# Side-chain swaps in a minibinder against an EVE domain protein

An arginine in a surface loop, offering both a positive charge and a long hydrocarbon stem, stood out at the chosen site on an EVE domain-containing protein from Eubacteriales. A helical minibinder of 73 residues was varied against this target, and each candidate was compared with the current lead, the best design up to that point. All structures and effects described here came from computer modelling of the interface, and none was measured.

Target sequence: MRKFLTPFNINKYDAISAYNSLDEIDWTIRTKMKVGDEVYFYCSNPIQKVLMKGVVTKAEVTFDEMIDDSKFYKNEKDVKVDNGRNYIRIKILNIYSKDKSDLLTFEYLKDNGLKGYIQSAQMLDKNKELYDYINKVDNM

Starting binder: SLMTVEEFKEKLEELAKKIQNGEIDEEDLDDYLRKNGENVLKFLKKYDPDFDPKKPIDEDIDTVYEIMQELFQ

Computed backbone of the complex, before any changes:
Amino acid sequence: MRKFLTPFNINKYDAISAYNSLDEIDWTIRTKMKVGDEVYFYCSNPIQKVLMKGVVTKAEVTFDEMIDDSKFYKNEKDVKVDNGRNYIRIKILNIYSKDKSDLLTFEYLKDNGLKGYIQSAQMLDKNKELYDYINKVDNM
Amino acid sequence: SLMTVEEFKEKLEELAKKIQNGEIDEEDLDDYLRKNGENVLKFLKKYDPDFDPKKPIDEDIDTVYEIMQELFQ
């Protein structure tokens, strides 16, 4: 089973409210994923922590198939449009408590193996230290 | 406008930082790369061992994302 760390921008899309309302969301993620892959969602500024964990339930979702989540976008101009690209359907598994998410801040991730920036989805399986740390916090 | 490969690398790192900081997101990076295809090709010519100038732009963009993950660690 593969695990990924991916950023989201709460200033464009309120994924927290979306996953409180919807079990599954279709994400614009360029990295190829497979059904069963687990995804840790890192919220960029201002929050700067991993807030949620999901699992891929469909790897190639077309625009016509996607779940309507338009009301969770901050601006109508940012709502998904049909540009011929597929989406990744990810079901929510856990929205972390404060106790857990406070251990998954950008600074804690950097102290525990994260290198560089969180600019796109990255495979945690290639970073054993970070993989082990996130699993440890997740299993608390 | 046309950049040197090193200038484009620096720009990509700037964009990665902006994504980290929530100023832009992956869709903004995607749009930037599509509008800068000549710079992308020059960059890939240096950094992609499998470089092929006849690839579709979406494949080139995928490769830029992979290289960025390796390059800015």
């Amino acid at each position: 089973m593969r695990k990924f760390l991916t950023p989201f921008n709460i200033n464009k899309y309120d994924a927290i409210s979306a996953y409180n309302s919807l079990d599954e969301i279709d994400w614009t993620i360029r990295t190829k994923m497979k059904v069963g892959d687990e995804v840790y969602f890192y919220c960029s500024n201002p929050i700067q922590k991993v807030l949620m964990k999901g699992v891929v339930t469909k790897a190639e979702v077309t625009f016509d198939e996607m779940i309507d989540d338009s009301k969770f976008y901050k601006n109508e101009k940012d709502v998904k449009v049909d540009n011929g690209r597929n989406y990744i359907r990810i079901k929510i598994l856990n929205i972390y408590s404060k106790d857990k998410s406070d251990l998954l801040t950008f600074e804690y991730l950097k102290d525990n193996g994260l290198k560089g920036y969180i600019q796109s989805a990255q495979m945690l399986d290639k970073n054993k230290e970070l993989y082990d740390y996130i699993n440890k916090v997740d299993n608390m | 406008s046309l950049m040197t490969v090193e200038e484009f690398k620096e720009k990509l790192e700037e964009l990665a930082k902006k994504i980290q900081n929530g100023e832009i997101d992956e869709e903004d990076l995607d749009d930037y790369l599509r509008k800068n295809g000549e710079n992308v090709l020059k960059f890939l010519k240096k950094y992609d061992p499998d470089f092929d100038p006849k690839k579709p732009i979406d494949e080139d963009i995928d490769t830029v994302y992979e290289i960025m993950q390796e390059l800015f660690q």

## Lys17 to Asn and Ile19 to Thr

In the binder's first helix, Lys17 lay against target Tyr117 and Ile19 against target Gln119. Swapping both was predicted to weaken binding greatly. No reliable arrangement of the complex emerged. The shorter, polar replacements may have offered too little packing surface.

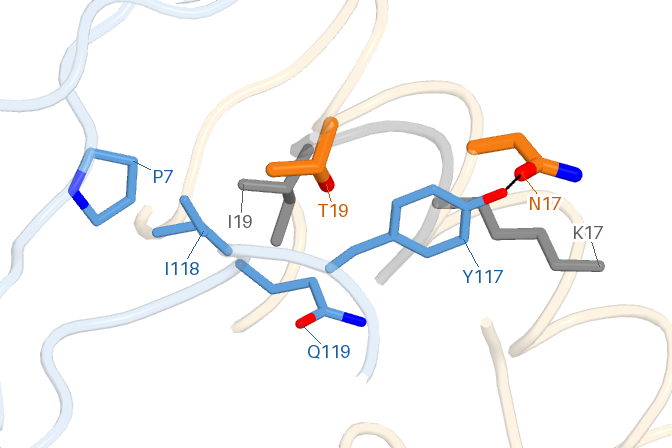
Lys17 to Asn and Ile19 to Thr near target Tyr117 and Gln119, with old side chains in gray, new ones in orange and target residues in blue. Each close-up shows one of several predicted models, with close polar atoms joined by dashes; the text counts only contacts that most of the models share.

## Ile19 to Leu

This candidate changed only Ile19, the neighbor of target Gln119. Predicted binding fell sharply, and the binder again could not be placed with confidence. Leucine is as large and hydrophobic as isoleucine but branches farther from the backbone, so shape probably mattered here.

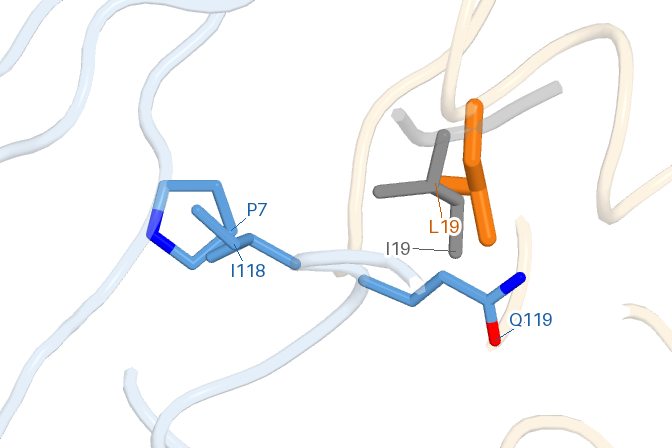
Ile19 to Leu near target Pro7, Ile118 and Gln119.

## Ile61 to Val and Phe72 to Leu

Ile61, in the binder's fourth helix, rested on target Arg30, while Phe72, in its tail, met target Tyr117. The swaps left predicted binding about the same, and the starting design remained the current lead. Val61 still reached the arginine, Leu72 only grazed target Gly116 and Tyr117, and binder Gln69 gained contact with target Gln122. Smaller hydrophobic groups seemed tolerable.

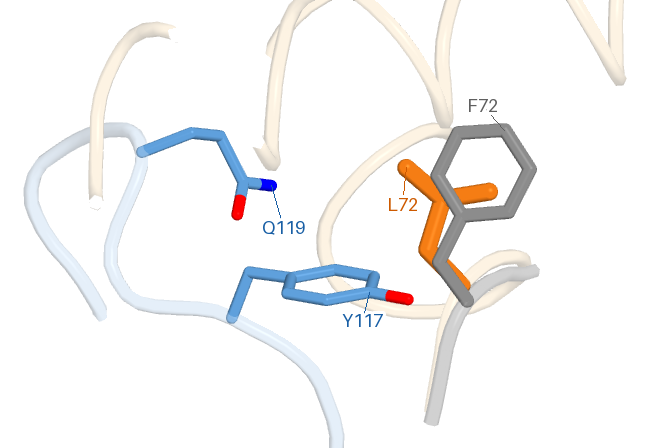
Phe72 to Leu near target Tyr117 and Gln119.

## Glu13 to Lys and Asp58 to Leu

Glu13, in the first helix, packed against and hydrogen-bonded to target Tyr117. Asp58, in the fourth, held target Arg30 through a salt bridge and a backbone hydrogen bond. This candidate was predicted to weaken binding. Lys13 scarcely reached the tyrosine, Leu58 leaned on target Arg85 instead, and binder Ile61 left Arg30. Loosening the hold on Arg30 plausibly contributed, although binder Asp62 gained a salt bridge to Arg85.

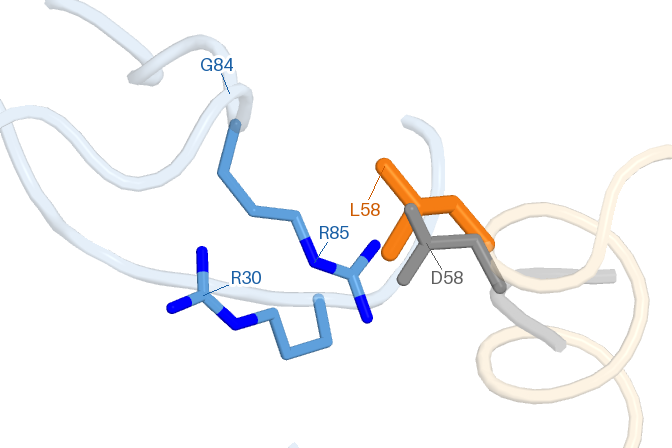
Asp58 to Leu near target Arg30 and Arg85.

## Ile61 to Asn

Ile61, which lay against target Arg30, was next changed alone. The swap was predicted to weaken binding. Asn61 made no lasting contact with the target. Together with the earlier valine, this suggested that the arginine's stem preferred a hydrophobic neighbor.

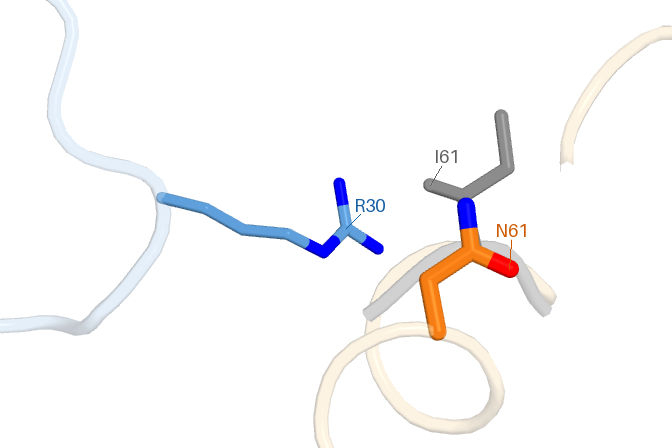
Ile61 to Asn near target Arg30.

## Ala16 to Phe and Asp25 to Tyr

Ala16, in the first helix, sat against target Tyr117 and Gln119, and the loop residue Asp25 formed a salt bridge with target Lys12. A large loss of binding was predicted. The modelling found no convincing position for the binder. Crowding at position 16, removal of the charge at 25, or both could have been responsible.

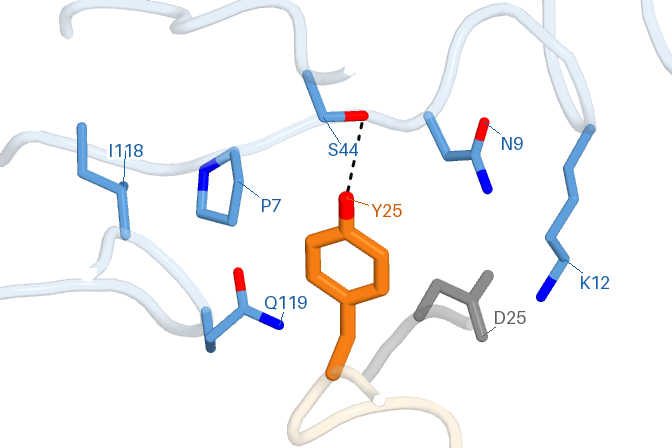
Asp25 to Tyr near target Asn9, Lys12 and Gln119.

## Ala16 to Asn and Arg34 to Gln

Ala16 touched target Tyr117 and Gln119, while Arg34, in the second helix, lay near the like charges of target Arg30 and Arg85. The pair was predicted to weaken binding severely. No dependable complex was obtained. Since removing a repulsive charge would ordinarily help, limited room at position 16 seemed the likelier cause, though neither alanine swap was tested alone.

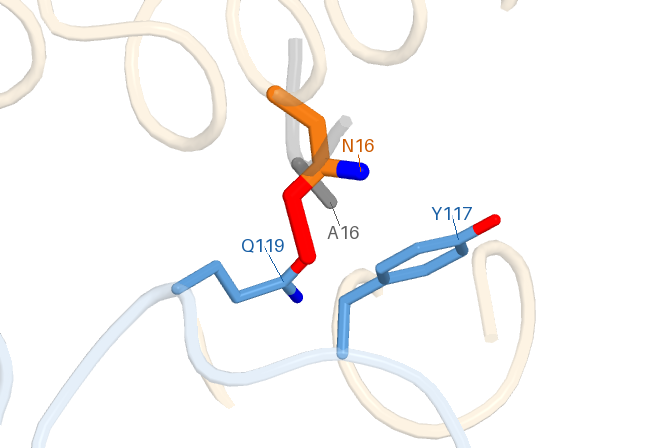
Ala16 to Asn near target Tyr117 and Gln119.

## Gln20 to Glu

Gln20, near the end of the first helix, touched target Phe106 and hydrogen-bonded to the backbone of target Ile118. Glutamate was predicted to strengthen binding, and this candidate became the current lead. Glu20 hydrogen-bonded to target Tyr42 and Gln48, packed against Tyr42, Phe106 and Tyr117, and made a backbone-to-backbone hydrogen bond with target Asn45. Its carboxylate, which accepts hydrogen bonds at both oxygens, apparently suited these donors better than an amide did.

Elsewhere, binder Glu27 gained a salt bridge to target Lys12, and binder Tyr65 and Met68 reached target Gln119, while binder Glu13 lost its hold on Tyr117.

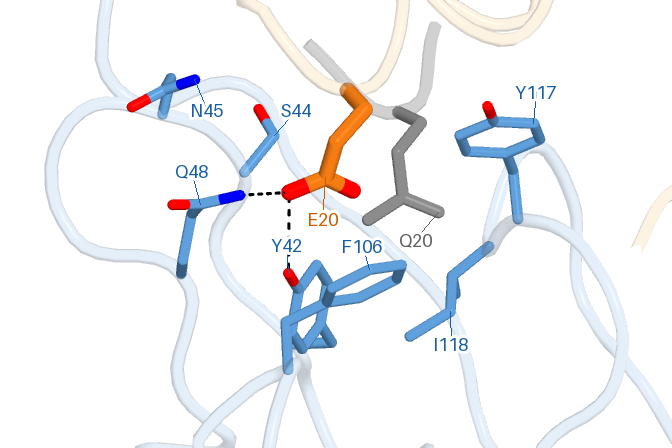
Gln20 to Glu among target Tyr42, Asn45, Gln48, Phe106 and Tyr117.

## Ile24 to Gly and Tyr65 to Phe

The loop residue Ile24 made a backbone hydrogen bond to target Asn9. Tyr65, in the fourth helix, lay against target Arg30, Gln119 and Ser120. Together the swaps were predicted to strengthen binding, and both were carried forward. Gly24 kept the backbone bond, and Phe65 kept Arg30 and Ser120. Binder Glu26 and Gln69 gained hydrogen bonds to the target backbone at Arg30 and Ala121, respectively. A more flexible loop or the removal of the hydroxyl may have let the binder settle better.

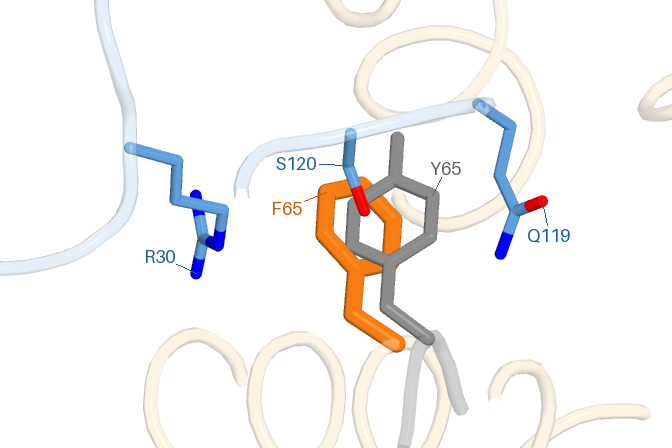
Tyr65 to Phe near target Arg30, Gln119 and Ser120.

## Ile57 to Met

Ile57, in the fourth helix, had no persistent target contact. Methionine made no appreciable difference to predicted binding and was not kept. It too stayed clear of the target, which probably explained the indifference.

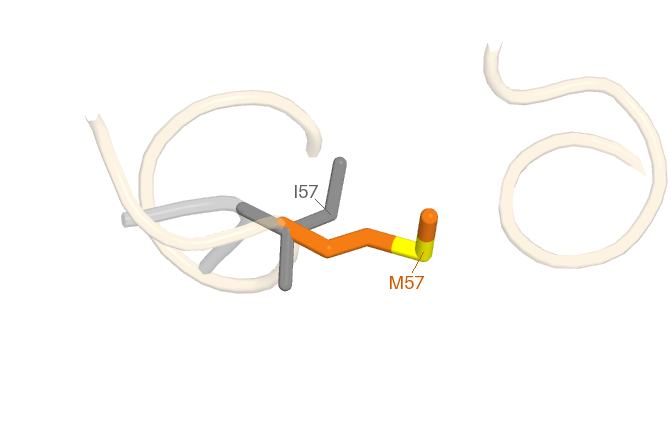
Ile57 to Met, with no target residue near enough to be drawn.

## Glu13 to Leu and Glu20 to Leu

Glu13 by now only brushed target Tyr117, whereas Glu20 hydrogen-bonded to target Tyr42 and Gln48 amid aromatic rings. This candidate was predicted to weaken binding greatly. Leu13 packed against Tyr117, and Leu20 preserved the aromatic contacts and the backbone bond but lost both side-chain hydrogen bonds. Packing alone seemed a poor substitute, although the swap at 13 may have shared the blame.

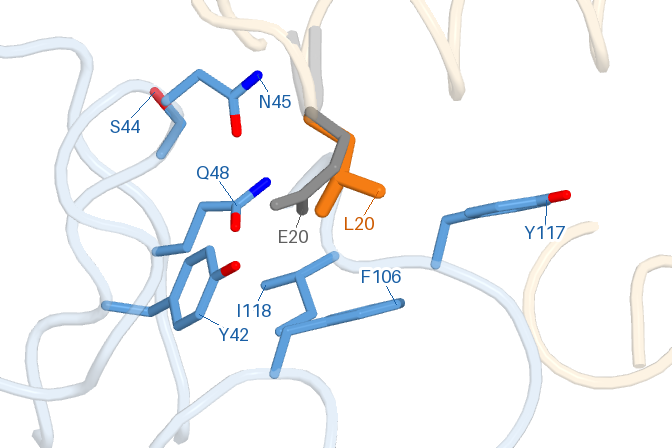
Glu20 to Leu among target Tyr42, Gln48, Phe106 and Tyr117.

## Asp30 to Val and Met68 to Val

Binder Asp30, in the second helix, formed salt bridges with target Arg30 and Arg85, and Met68, in the fourth, touched target Gln119. Weaker binding was predicted. Val30 merely rested on Arg30, Val68 lost steady contact, and binder Asp58 released Arg30. New salt bridges, including one from binder Glu27 to Arg30, apparently did not compensate.

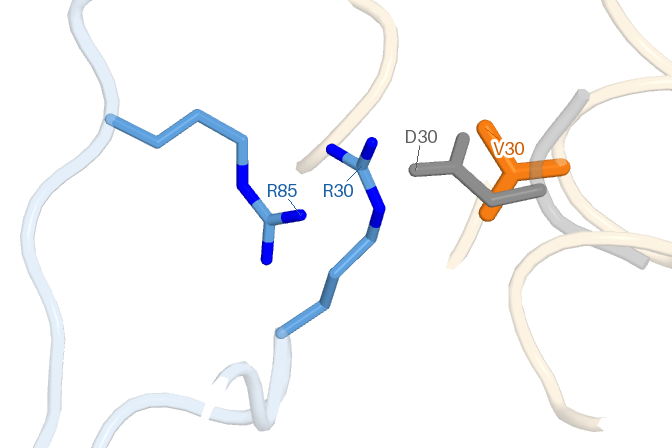
Binder Asp30 to Val near target Arg30 and Arg85.

## Phe72 to Glu

Phe72 lay against target Tyr117 and shared a backbone hydrogen bond with target Gly116. Glutamate was predicted to weaken binding. It touched Gly116 but lost both earlier interactions, and binder Asn21 lost a hydrogen bond to target Asn45. A charged group probably suited this spot less well than a hydrophobic one.

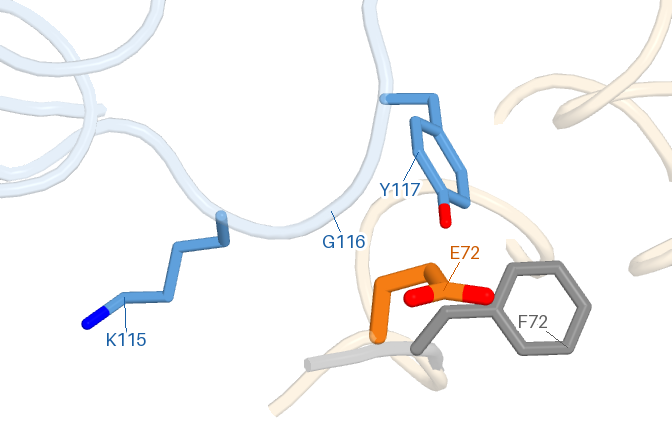
Phe72 to Glu near target Lys115, Gly116 and Tyr117.

## Lys45 to Glu and Gln73 to Glu

Binder Lys45, in the third helix, made no steady target contact, and the terminal Gln73 formed a backbone hydrogen bond with target Lys110. The two swaps were predicted to strengthen binding and entered the current lead. Their contacts were unchanged and so did not explain the gain. Added negative charge may have complemented a site rich in lysine and arginine.

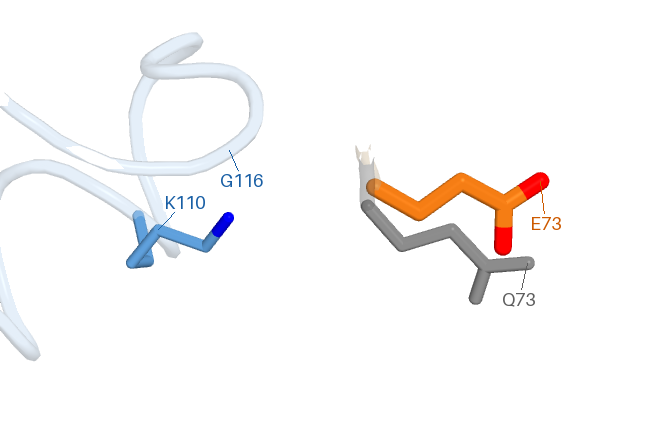
Gln73 to Glu near target Lys110 and Gly116.

## Gly24 to Met and Gln69 to Glu

Gly24 bonded through its backbone to target Asn9. Gln69, in the fourth helix, hydrogen-bonded to the backbone of target Ala121 and touched target Gln122. Predicted binding weakened with these swaps. Met24 kept its bond, but Glu69 retained only the Gln122 contact, and binder Glu73 lost its bond to target Lys110. Glutamate's side chain normally cannot donate a hydrogen bond, which may explain the release of Ala121, though the methionine could also have been costly.

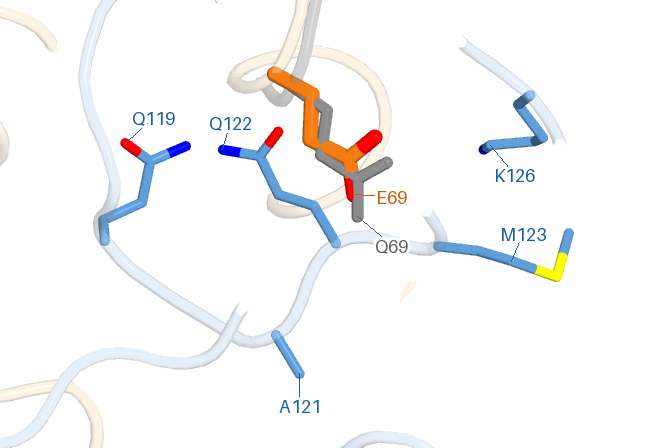
Gln69 to Glu near target Ala121, Gln122 and Lys126.

## Gly24 to Met and Phe72 to His

The swap at Gly24, the partner of target Asn9, was now paired with one at Phe72, which met target Gly116 and Tyr117. The combination was predicted to weaken binding sharply. Met24 again kept its backbone bond, while His72 shifted to target Lys115. Binder Gln69 changed partners, and backbone bonds from binder Gly22 to target Asn11 and from binder Glu73 to target Lys110 disappeared. A polar ring may have displaced the tail, but the methionine's share remained unresolved.

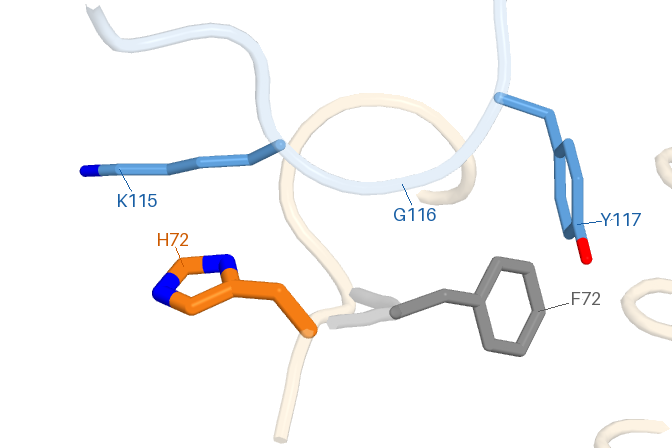
Phe72 to His near target Lys115, Gly116 and Tyr117.

## Glu26 to Arg and Gln69 to Lys

Glu26, in the second helix, hydrogen-bonded to the backbone of target Arg30 and packed against that residue and target Ser120. Gln69 contacted target Ala121 and Gln122. Predicted binding dropped steeply. Lys69 preserved both contacts, whereas Arg26 lost the hydrogen bond and brought positive charge close to Arg30. Repulsion was therefore a likely contributor.

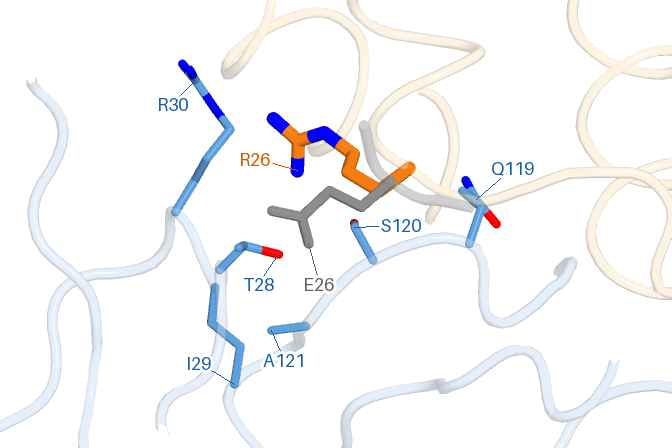
Glu26 to Arg near target Thr28, Arg30 and Ser120.

## Glu13 to Pro

In the current lead, Glu13 rested on target Tyr117. Proline was predicted to weaken binding. It hardly reached the ring, and the backbone bonds to target Asn11 and Lys110 were lost. Lacking a backbone amide hydrogen, proline may have distorted the first helix.

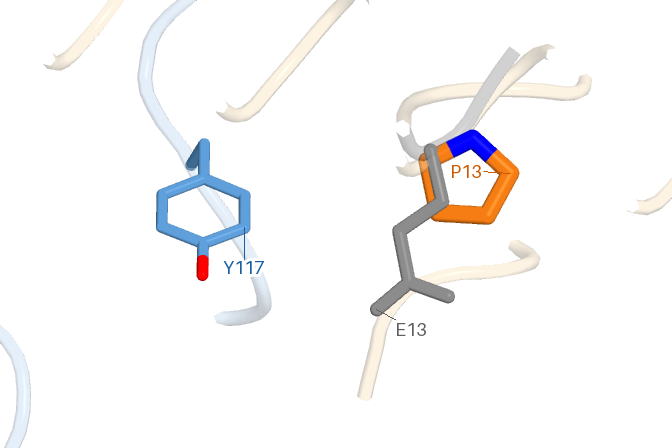
Glu13 to Pro near target Tyr117.

## Phe65 to Trp and Phe72 to Leu

Phe65 lay against target Arg30 and Ser120, and Phe72 met target Gly116 and Tyr117. Predicted binding was essentially unchanged, so the current lead stood. Trp65 moved to target Gln119, while Leu72 touched Gly116 and Tyr117 without the backbone bond. Binder Glu26 gained a salt bridge to Arg30 as binder Asp30 lost one to target Arg85, and such exchanges may have roughly cancelled.

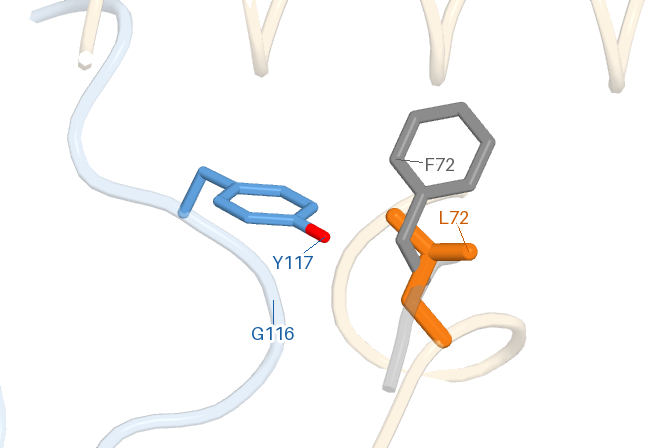
Phe72 to Leu near target Gly116 and Tyr117.

## The resulting design

The best design carried Gln20 to Glu, Ile24 to Gly, Tyr65 to Phe, Lys45 to Glu and Gln73 to Glu. It was predicted to bind far more strongly than the starting design, with a confidently modelled interface.

Final binder: SLMTVEEFKEKLEELAKKIENGEGDEEDLDDYLRKNGENVLKFLEKYDPDFDPKKPIDEDIDTVFEIMQELFE

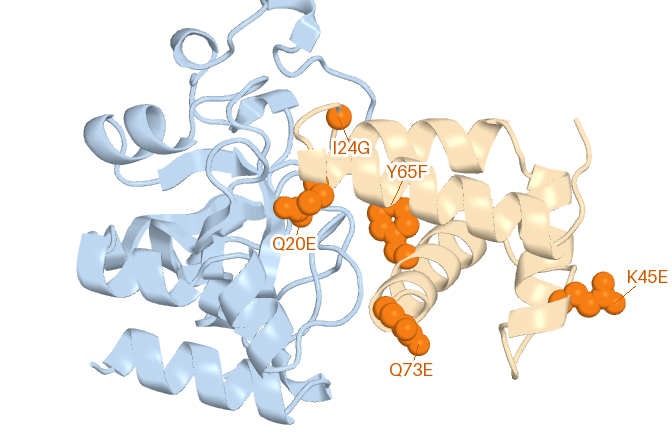
The whole final complex, with the target in pale blue, the binder in pale orange and the side chains that differ from the start as orange spheres.

## What the predictions favored

The predictions favored glutamate at binder position 20, hydrogen-bonded to target Tyr42 and Gln48 among aromatic rings, and this was the only gain traced to a single swap. Beside target Tyr117 and Gln119, they favored isoleucine at binder position 19 and, less certainly, a small residue at 16.

Around target Arg30, the preferred arrangement combined acidic binder residues at 26, 30, 58 and 62 with hydrophobic ones at 61 and 65. Binder Asp25 and Glu27 similarly matched target Lys12. Toward the tail, the predictions favored a hydrogen-bond donor such as glutamine at 69 and phenylalanine or leucine at 72. Glycine at 24 and glutamates at 45 and 73 were supported only as members of paired swaps.

The changes to avoid were a differently shaped side chain at 19, polar residues at 61 or 72, and proline at 13. Paired swaps also argued against enlarging position 16, placing leucine at 20, and removing or reversing the negative charges facing target Arg30.